# Side-chain edits in a minibinder for a Treponema single-stranded DNA-binding protein

The target is a single-stranded DNA-binding protein from Treponema.

Target sequence: MSDLNALYLQGRLTKDASLNTLSNGSAVATLSLAVNKDYLDSSTNEWKKITNFFDVSYWGESAKKNLSEYTKGREVLVEAELKTSSWEKDGKKFSRVEIRATRVRALRRPGEGKHANVAAKGTRPASQGYSSPAPEAPDFDDVPPEMYDENGERIPF

Starting binder: GSAYYFSENDEFYREFMEAFDAMAKEGKFKDRKLAEEVRNMAERAAKKGTFSRTQFNTFLAMLEELQ

Predicted structure:
């Protein structure tokens, strides 16, 4: 009977994922993930931010197939489990914890498929590269979304 | 820059090689040829100056998979 071992992380890739493949066809993508936690500091009444960084291993054909989506800055949702690795050196035991993804979803970036919108980002107290949560994606293909360049000018379709 | 990455990469690479040698000496690998592939990947990364903590973690996970 298997015990529960489940972990969920959502964050942004700090660099493009790398892929390593063995001659037997086994492959692993390595995702370097930044995970933010915002909190209100009760002593100062100011919003603060803590960022944790994790290396995530994603094995198998899904990792190979979707590798091109795992680019720097991409937000991902990771479903994972924890594994330990251990070894001995000169009578000393060493161990580390591996985060092994069972599923990785590349999430739509806020504003993906839209023009740069600096005004929306400027309306919040959080300023640490935080993008506005994207509204629901516009309907595809039949009605192009309005897009604006970095100067606020409308981009023709 | 390239000279500086040698000191940090050397530490991670040395730790990886020590772990690899320990695992190999203990006879942990089911397929020694695949374990040598991982070792060669690690050596190549070290020569390119790209053997970071991330590579250390990645290649250890690969060795664990081969046990």
């Amino acid at each position: 009977m298997s015990d529960l071992n489940a972990l969920y992380l959502q964050g942004r890739l700090t660099k493009d994922a790398s892929l390593n493949t063995l001659s037997n066809g086994s492959a692993v993508a390595t995702l370097s993930l930044a995970v933010n936690k915002d909190y209100l500091d009760s002593s100062t009444n100011e919003w603060k931010k803590i960022t944790n960084f994790f290396d995530v291993s994603y094995w198998g054909e899904s990792a190979k197939k979707n590798l091109s989506e795992y680019t720097k800055g991409r937000e991902v949702l990771v479903e994972a489990e924890l594994k330990t690795s251990s070894w001995e050196k000169d009578g000393k035991k060493f161990s580390r914890v591996e985060i092994r993804a069972t599923r990785v979803r590349a999430l739509r970036r806020p504003g993906e498929g839209k023009h740069a919108n600096v005004a929306a980002k400027g309306t919040r107290p959080a300023s640490q590269g935080y993008s506005s949560p994207a509204p629901e994606a516009p309907d595809f293909d039949d009605v192009p979304p309005e897009m604006y360049d970095e100067n606020g000018e409308r981009i023709p379709f | 820059g390239s000279a500086y990455y040698f000191s940090e990469n050397d530490e991670f690479y040395r730790e990886f090689m020590e772990a690899f040698d320990a695992m190999a000496k203990e006879g942990k690998f089911k397929d020694r040829k695949l374990a040598e592939e991982v070792r060669n990947m690690a050596e190549r990364a070290a020569k390119k100056g790209t053997f970071s903590r991330t590579q250390f973690n990645t290649f250890l996970a690969m060795l664990e998979e081969l046990q």

The structures and binding effects described here, however plausible, are computed predictions rather than measurements.

## Helix 2 and the end of helix 3

The first candidate carries E37L. In binder helix 2, E37 lies against target S23 and hydrogen-bonds to both its side chain and its backbone. The short version for E37L: likely much worse binding than the starting design. The variant cannot be placed reliably on the target. Leucine has no polar side-chain atoms, so the loss of both hydrogen bonds is a reasonable explanation.

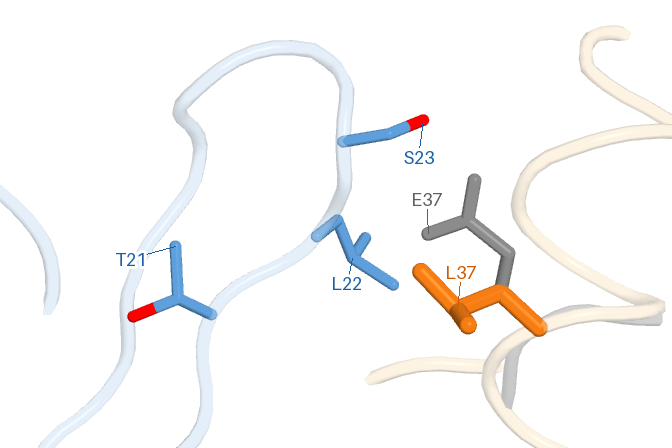
E37L, overlaid on the earlier pose, near target T21, L22 and S23, with the old side chain gray, the new one orange and target residues blue. Dashes in these pictures mark polar contacts in a single prediction; the text counts only contacts that most of the models share.

The next candidate is L34A/E64P. L34, in helix 2, rests against target N24, while E64, in helix 3, only grazes target K83, T84 and S85. By prediction, L34A/E64P may render the binder far less potent at binding the target than the running best. A34 just brushes target L22 and N24, and P64 target S85. Binder D31 gains a hydrogen bond to N24, and binder V38 meets L22 while L66 leaves it. Alanine offers less packing surface and proline tends to distort a helix, so either edit could be responsible.

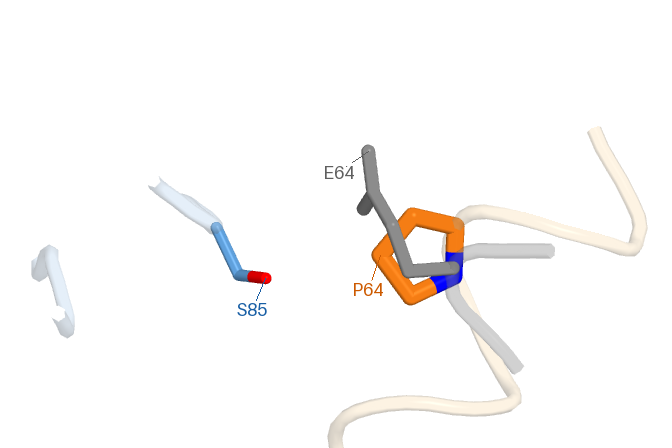
E64P near target S85, with the old binder overlaid on the new pose.

Q55F/M62P alters helix 3 twice. Binder Q55 makes only glancing contact with target S18, whereas M62 nestles among target N20, L22, V28 and W59. Under Q55F/M62P, the interface is expected to become much weaker. No dependable binding arrangement emerges. Proline probably gives up methionine's reach into this largely nonpolar patch and disrupts the helix as well, although the phenylalanine may also contribute.

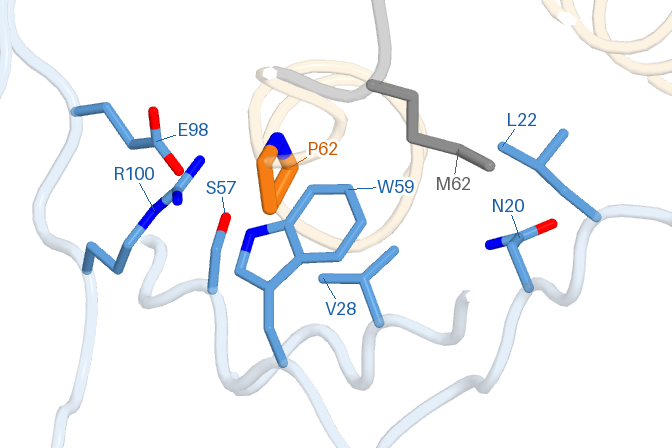
M62P, overlaid on the earlier pose, among target residues including N20, L22, V28 and W59.

## The salt bridge to target D55

R53S changes the helix 3 arginine that forms a salt bridge with target D55. The computed result for this variant is a large loss of binding relative to the running best. Its position on the target is uncertain. Serine is short and neutral, and presumably cannot replace the long, charged side chain that meets the aspartate.

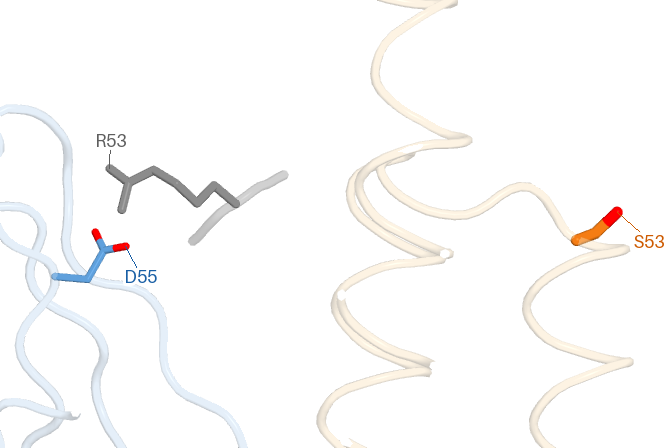
R53S near target D55, overlaid on the earlier pose.

R53K places lysine at the same salt bridge with target D55. The short version for R53K: binding is likely far worse. Again the complex is poorly defined. Since lysine keeps the positive charge, charge alone seems insufficient. The failure of both replacements suggests a need for arginine's longer reach or its flat guanidinium group, which can donate paired hydrogen bonds to a carboxylate.

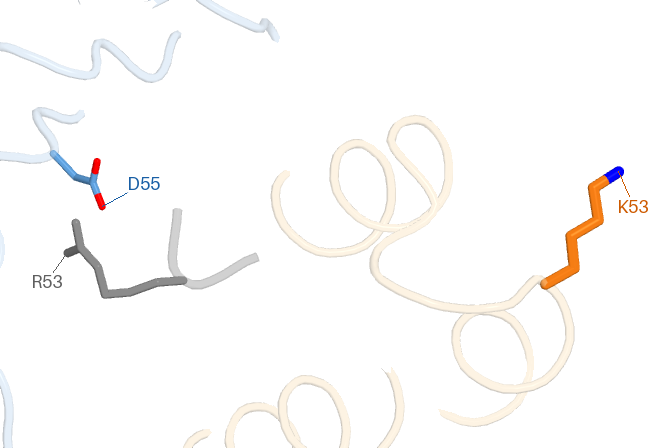
R53K beside target D55, shown on the earlier pose.

## Polar contacts along helices 2 and 3

E37Y/E65R replaces two binder glutamates. E37 hydrogen-bonds to target S23, and E65, in helix 3, lies against target W59 and forms a salt bridge with target R100. In the model, E37Y/E65R may leave the binder much less potent than the running best. No trustworthy placement is found. Tyrosine may be unable to reproduce the carboxylate's bonds to S23, and arginine would bring a positive charge toward R100, but the two effects cannot be separated.

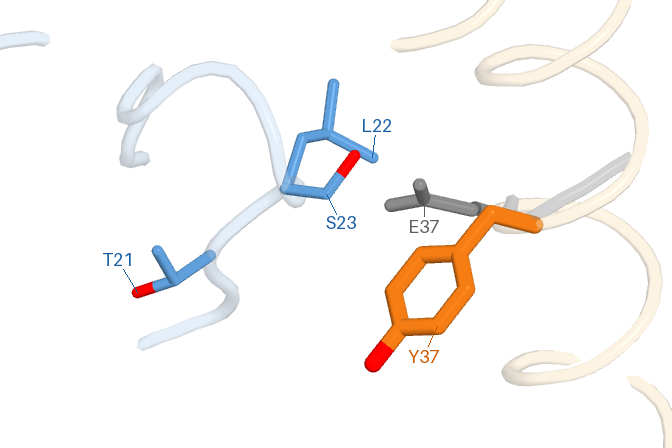
E37Y near target T21, L22 and S23, overlaid on the earlier pose.

In E36R/E64N, one edit falls on helix 2, where E36 has no persistent target contact, and the other on E64, which skims target K83, T84 and S85. Under E36R/E64N, the interface is predicted to become stronger, and this candidate becomes the running best. N64 hydrogen-bonds to the backbone of T84 and sits against S85, while R36 still has no stable partner. Binder E26 also no longer lies close to the like-charged target E88. Asparagine's short amide, able to donate a hydrogen bond, plausibly suits the edge of this strand. The reduced negative charge may help too, and neither edit can be credited alone.

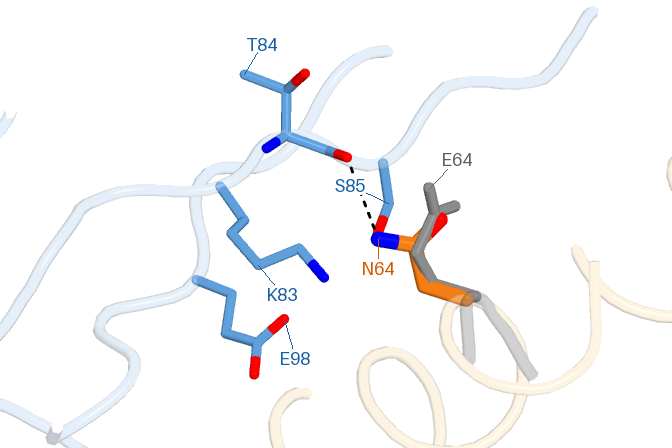
E64N with target K83, T84, S85 and E98.

K28H/E65R is made on this new background. K28, in a binder loop, hydrogen-bonds to the backbone of target S86, and E65 contacts target W59 and R100. When binding is modelled for this variant, the result is a heavy loss relative to the running best. The binder finds no well-defined position. Histidine may be too short to reach S86, and R65 may repel R100. Both candidates containing E65R fare badly, which fits a role for the salt bridge, though each has a second edit.

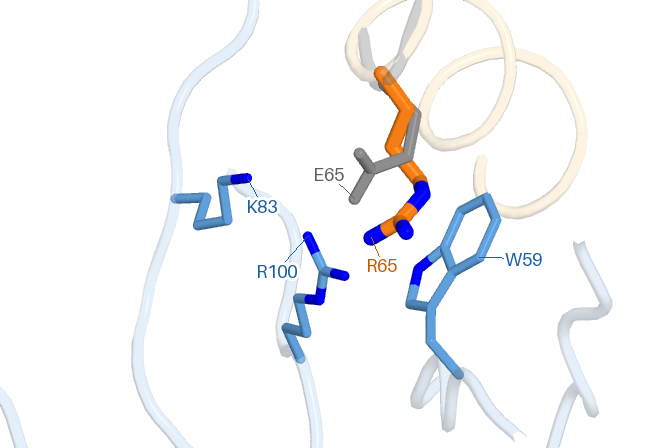
E65R near target W59, K83 and R100, overlaid on the earlier pose.

## Packing near target W87, L22 and S23

M23K changes a helix 1 methionine that leans on target W87. The short version for M23K: likely a steep drop in binding. The model gives no reliable complex. Lysine is similarly long and flexible but ends in a charge, which may be poorly tolerated beside the tryptophan or against the binder's own core.

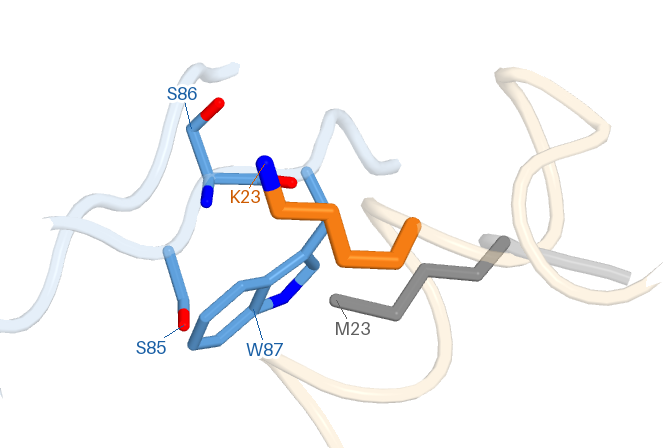
M23K near target S85, S86 and W87, overlaid on the earlier pose.

E37M returns to the binder glutamate that hydrogen-bonds to target S23. The prediction is that E37M may make the binder far less potent than the running best. Where this variant sits is unresolved. Methionine roughly matches glutamate in length but is a poor hydrogen-bond acceptor, so filling the space appears not to be enough.

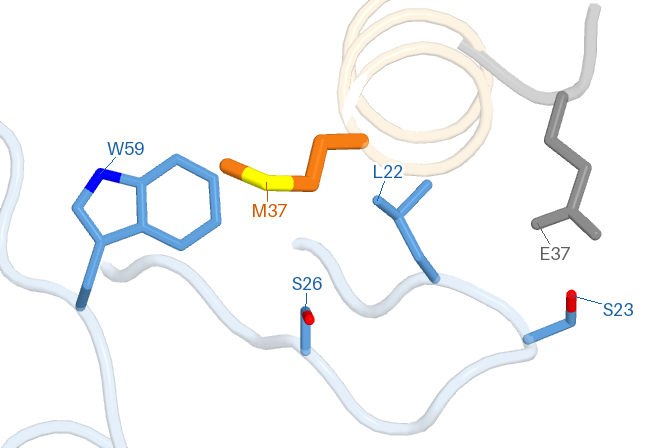
E37M near target L22, S23, S26 and W59, shown on the earlier pose.

L34E/M62W edits the binder leucine next to target N24 and the methionine that contacts target N20, L22, V28 and W59. Under L34E/M62W, the modelled interface becomes much weaker. No convincing docked structure results. A rigid indole may be too bulky for the space that methionine occupies, and glutamate puts a charge in place of a nonpolar contact. Either could account for the loss.

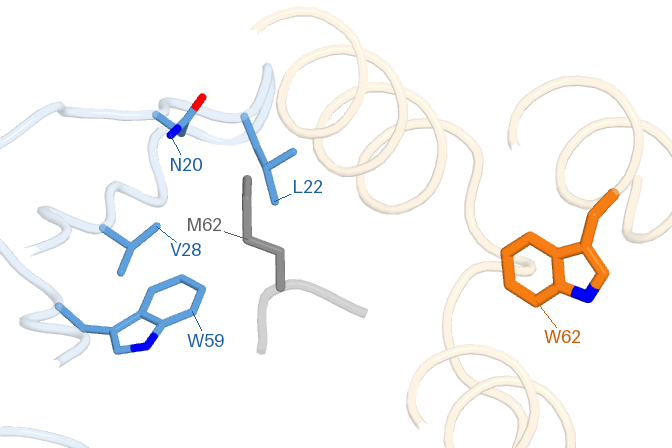
M62W among target N20, L22, V28 and W59, overlaid on the earlier pose.

## Contacts around target D55 and N24

T54N changes a helix 3 threonine that both touches and hydrogen-bonds to target D55. The computed outcome for binding is a large loss against the running best. The variant's placement is unreliable. Asparagine can also donate hydrogen bonds, but its donor sits farther from the backbone and it lacks threonine's methyl group. The site therefore seems to depend on shape as well as polarity.

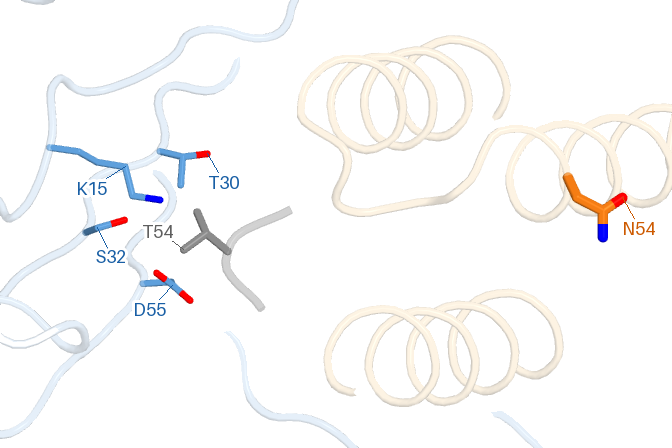
T54N near target K15, T30, S32 and D55, overlaid on the earlier pose.

F6Y/L34G combines an edit at binder F6, a loop residue with no lasting target contact, with one at L34, which lies against target N24. The short version for F6Y/L34G: likely much poorer binding. Neither new residue holds a contact, and the binder shifts on the target. Its Y13 now touches and hydrogen-bonds to target N20, and its F20 meets target L22. Meanwhile, binder E15 and A19 leave target W87, and E15 loses a salt bridge to target R96. Glycine removes the leucine's packing and may loosen helix 2, though an effect of Y6 is not excluded.

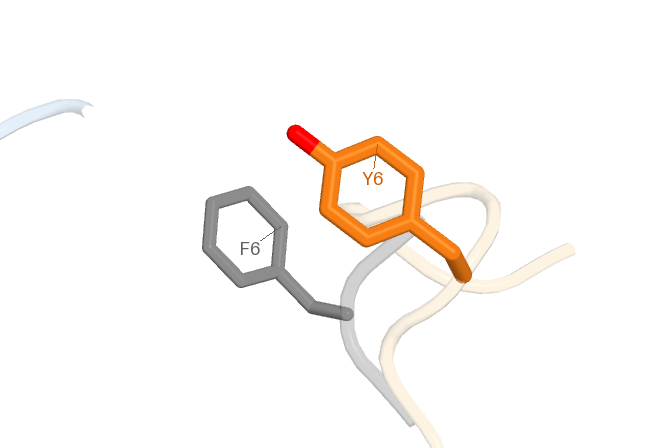
F6Y, with the old binder overlaid on the new pose and no target residue near enough to be drawn.

## Target S23 and the strand carrying S86 and W87

E37I puts isoleucine in place of the binder glutamate bonded to target S23. According to the model, E37I may render the binder much less potent than the running best. No settled complex is obtained. Leucine, methionine and isoleucine differ in shape, yet each fails as a single edit, which points to the missing carboxylate and its hydrogen bonds as the common cause.

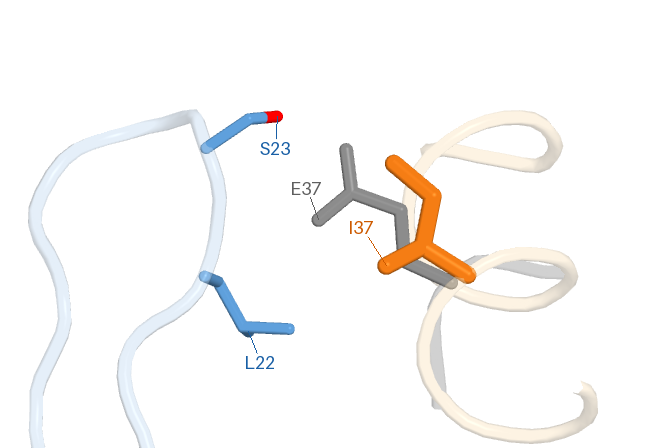
E37I near target L22 and S23, overlaid on the earlier pose.

K28R changes the binder loop lysine that hydrogen-bonds to the backbone of target S86. Under K28R, the interface is expected to become stronger, and the edit joins E36R/E64N in the running best. R28 keeps the bond to S86, while binder M23 no longer rests on target W87. Arginine's longer side chain and additional donors may engage the backbone more favorably, but the contacts alone do not explain the gain. The earlier loss with M23K may thus reflect the added charge more than a need for methionine's contact.

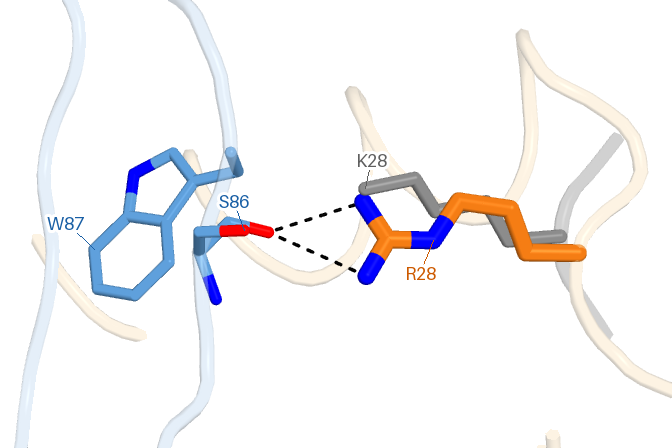
K28R with target S86 and W87.

E15L/T54R alters helices 1 and 3. Binder E15 lies against target W87 and forms a salt bridge with target R96, while T54 hydrogen-bonds to target D55. Predicted binding for this variant shows a large loss relative to the running best. The binder cannot be positioned with any certainty. Leucine cannot form the salt bridge, and arginine, though complementary in charge to D55, may be too large for threonine's place. Their separate contributions are unknown.

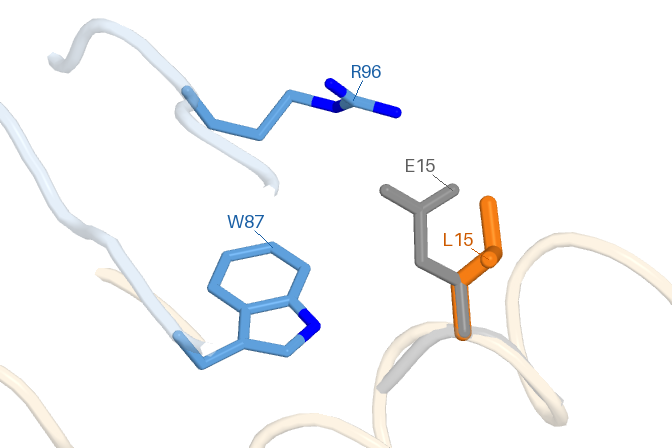
E15L near target W87 and R96, overlaid on the earlier pose.

A19E changes a helix 1 alanine that sits against target W87. The short version for A19E: likely far worse binding. The model yields no credible arrangement. Alanine probably lets the helix approach the tryptophan closely, whereas glutamate would force bulk and charge into that space.

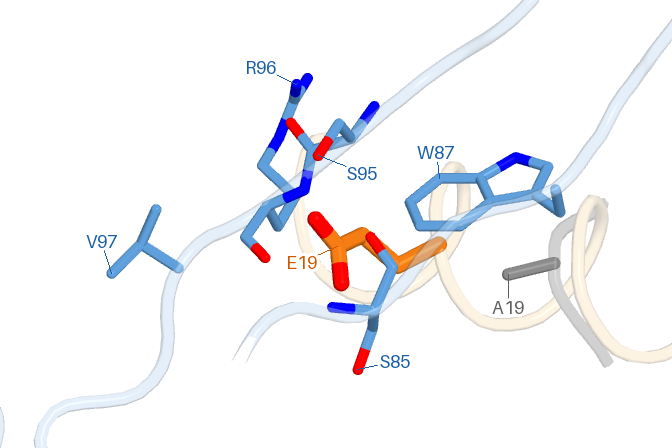
A19E among target residues including S85, W87 and R96, overlaid on the earlier pose.

## The complete interface

The best design overall carries K28R/E36R/E64N. It is predicted to bind far better than the starting design, and its interface is modelled with confidence.

Final binder: GSAYYFSENDEFYREFMEAFDAMAKEGRFKDRKLAREVRNMAERAAKKGTFSRTQFNTFLAMLNELQ

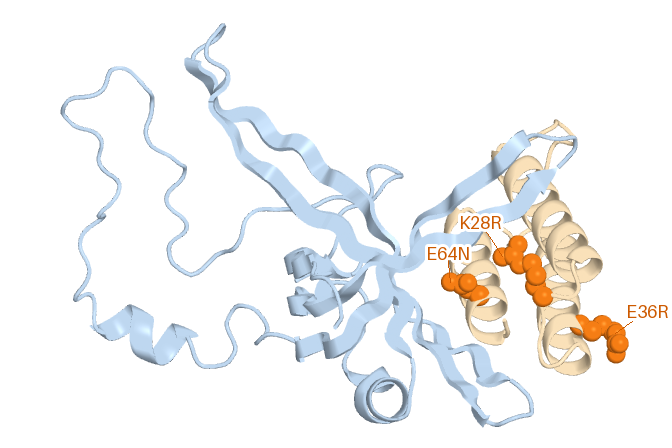
The final complex, with the target pale blue, the binder pale orange and the side chains that differ from the start as orange spheres.

The predictions favor a binder that combines specific polar contacts with close packing. Helix 3 supplies most of the interface. Target D55 is best met by arginine at binder position 53, which also pairs with target E150 in the final model, and threonine at 54, supported by N57. Binder T58 hydrogen-bonds to target T30, and F56 and L60 lie against target R96. Judging from paired edits only, the patch around target L22, V28 and W59 favors flexible, nonpolar methionine at 62, and target R100 favors glutamate at 65.

On helix 2, the predictions favor glutamate at 37 for target S23 and, less certainly, leucine at 34 beside target N24. On helix 1, target W87 suits a small side chain at 19, flanked by binder E15 and E18, which pair with target R96 and K89. The backbone of target S86 and T84 is served by hydrogen-bonding side chains, arginine at 28 and asparagine at 64, the latter tested only together with R36.

The changes to avoid are nonpolar residues at 37, glutamate at 19, lysine at 23 and, probably, proline in helix 3 or arginine facing target R100. Near target D55, even the conservative edits R53K and T54N are predicted to be costly.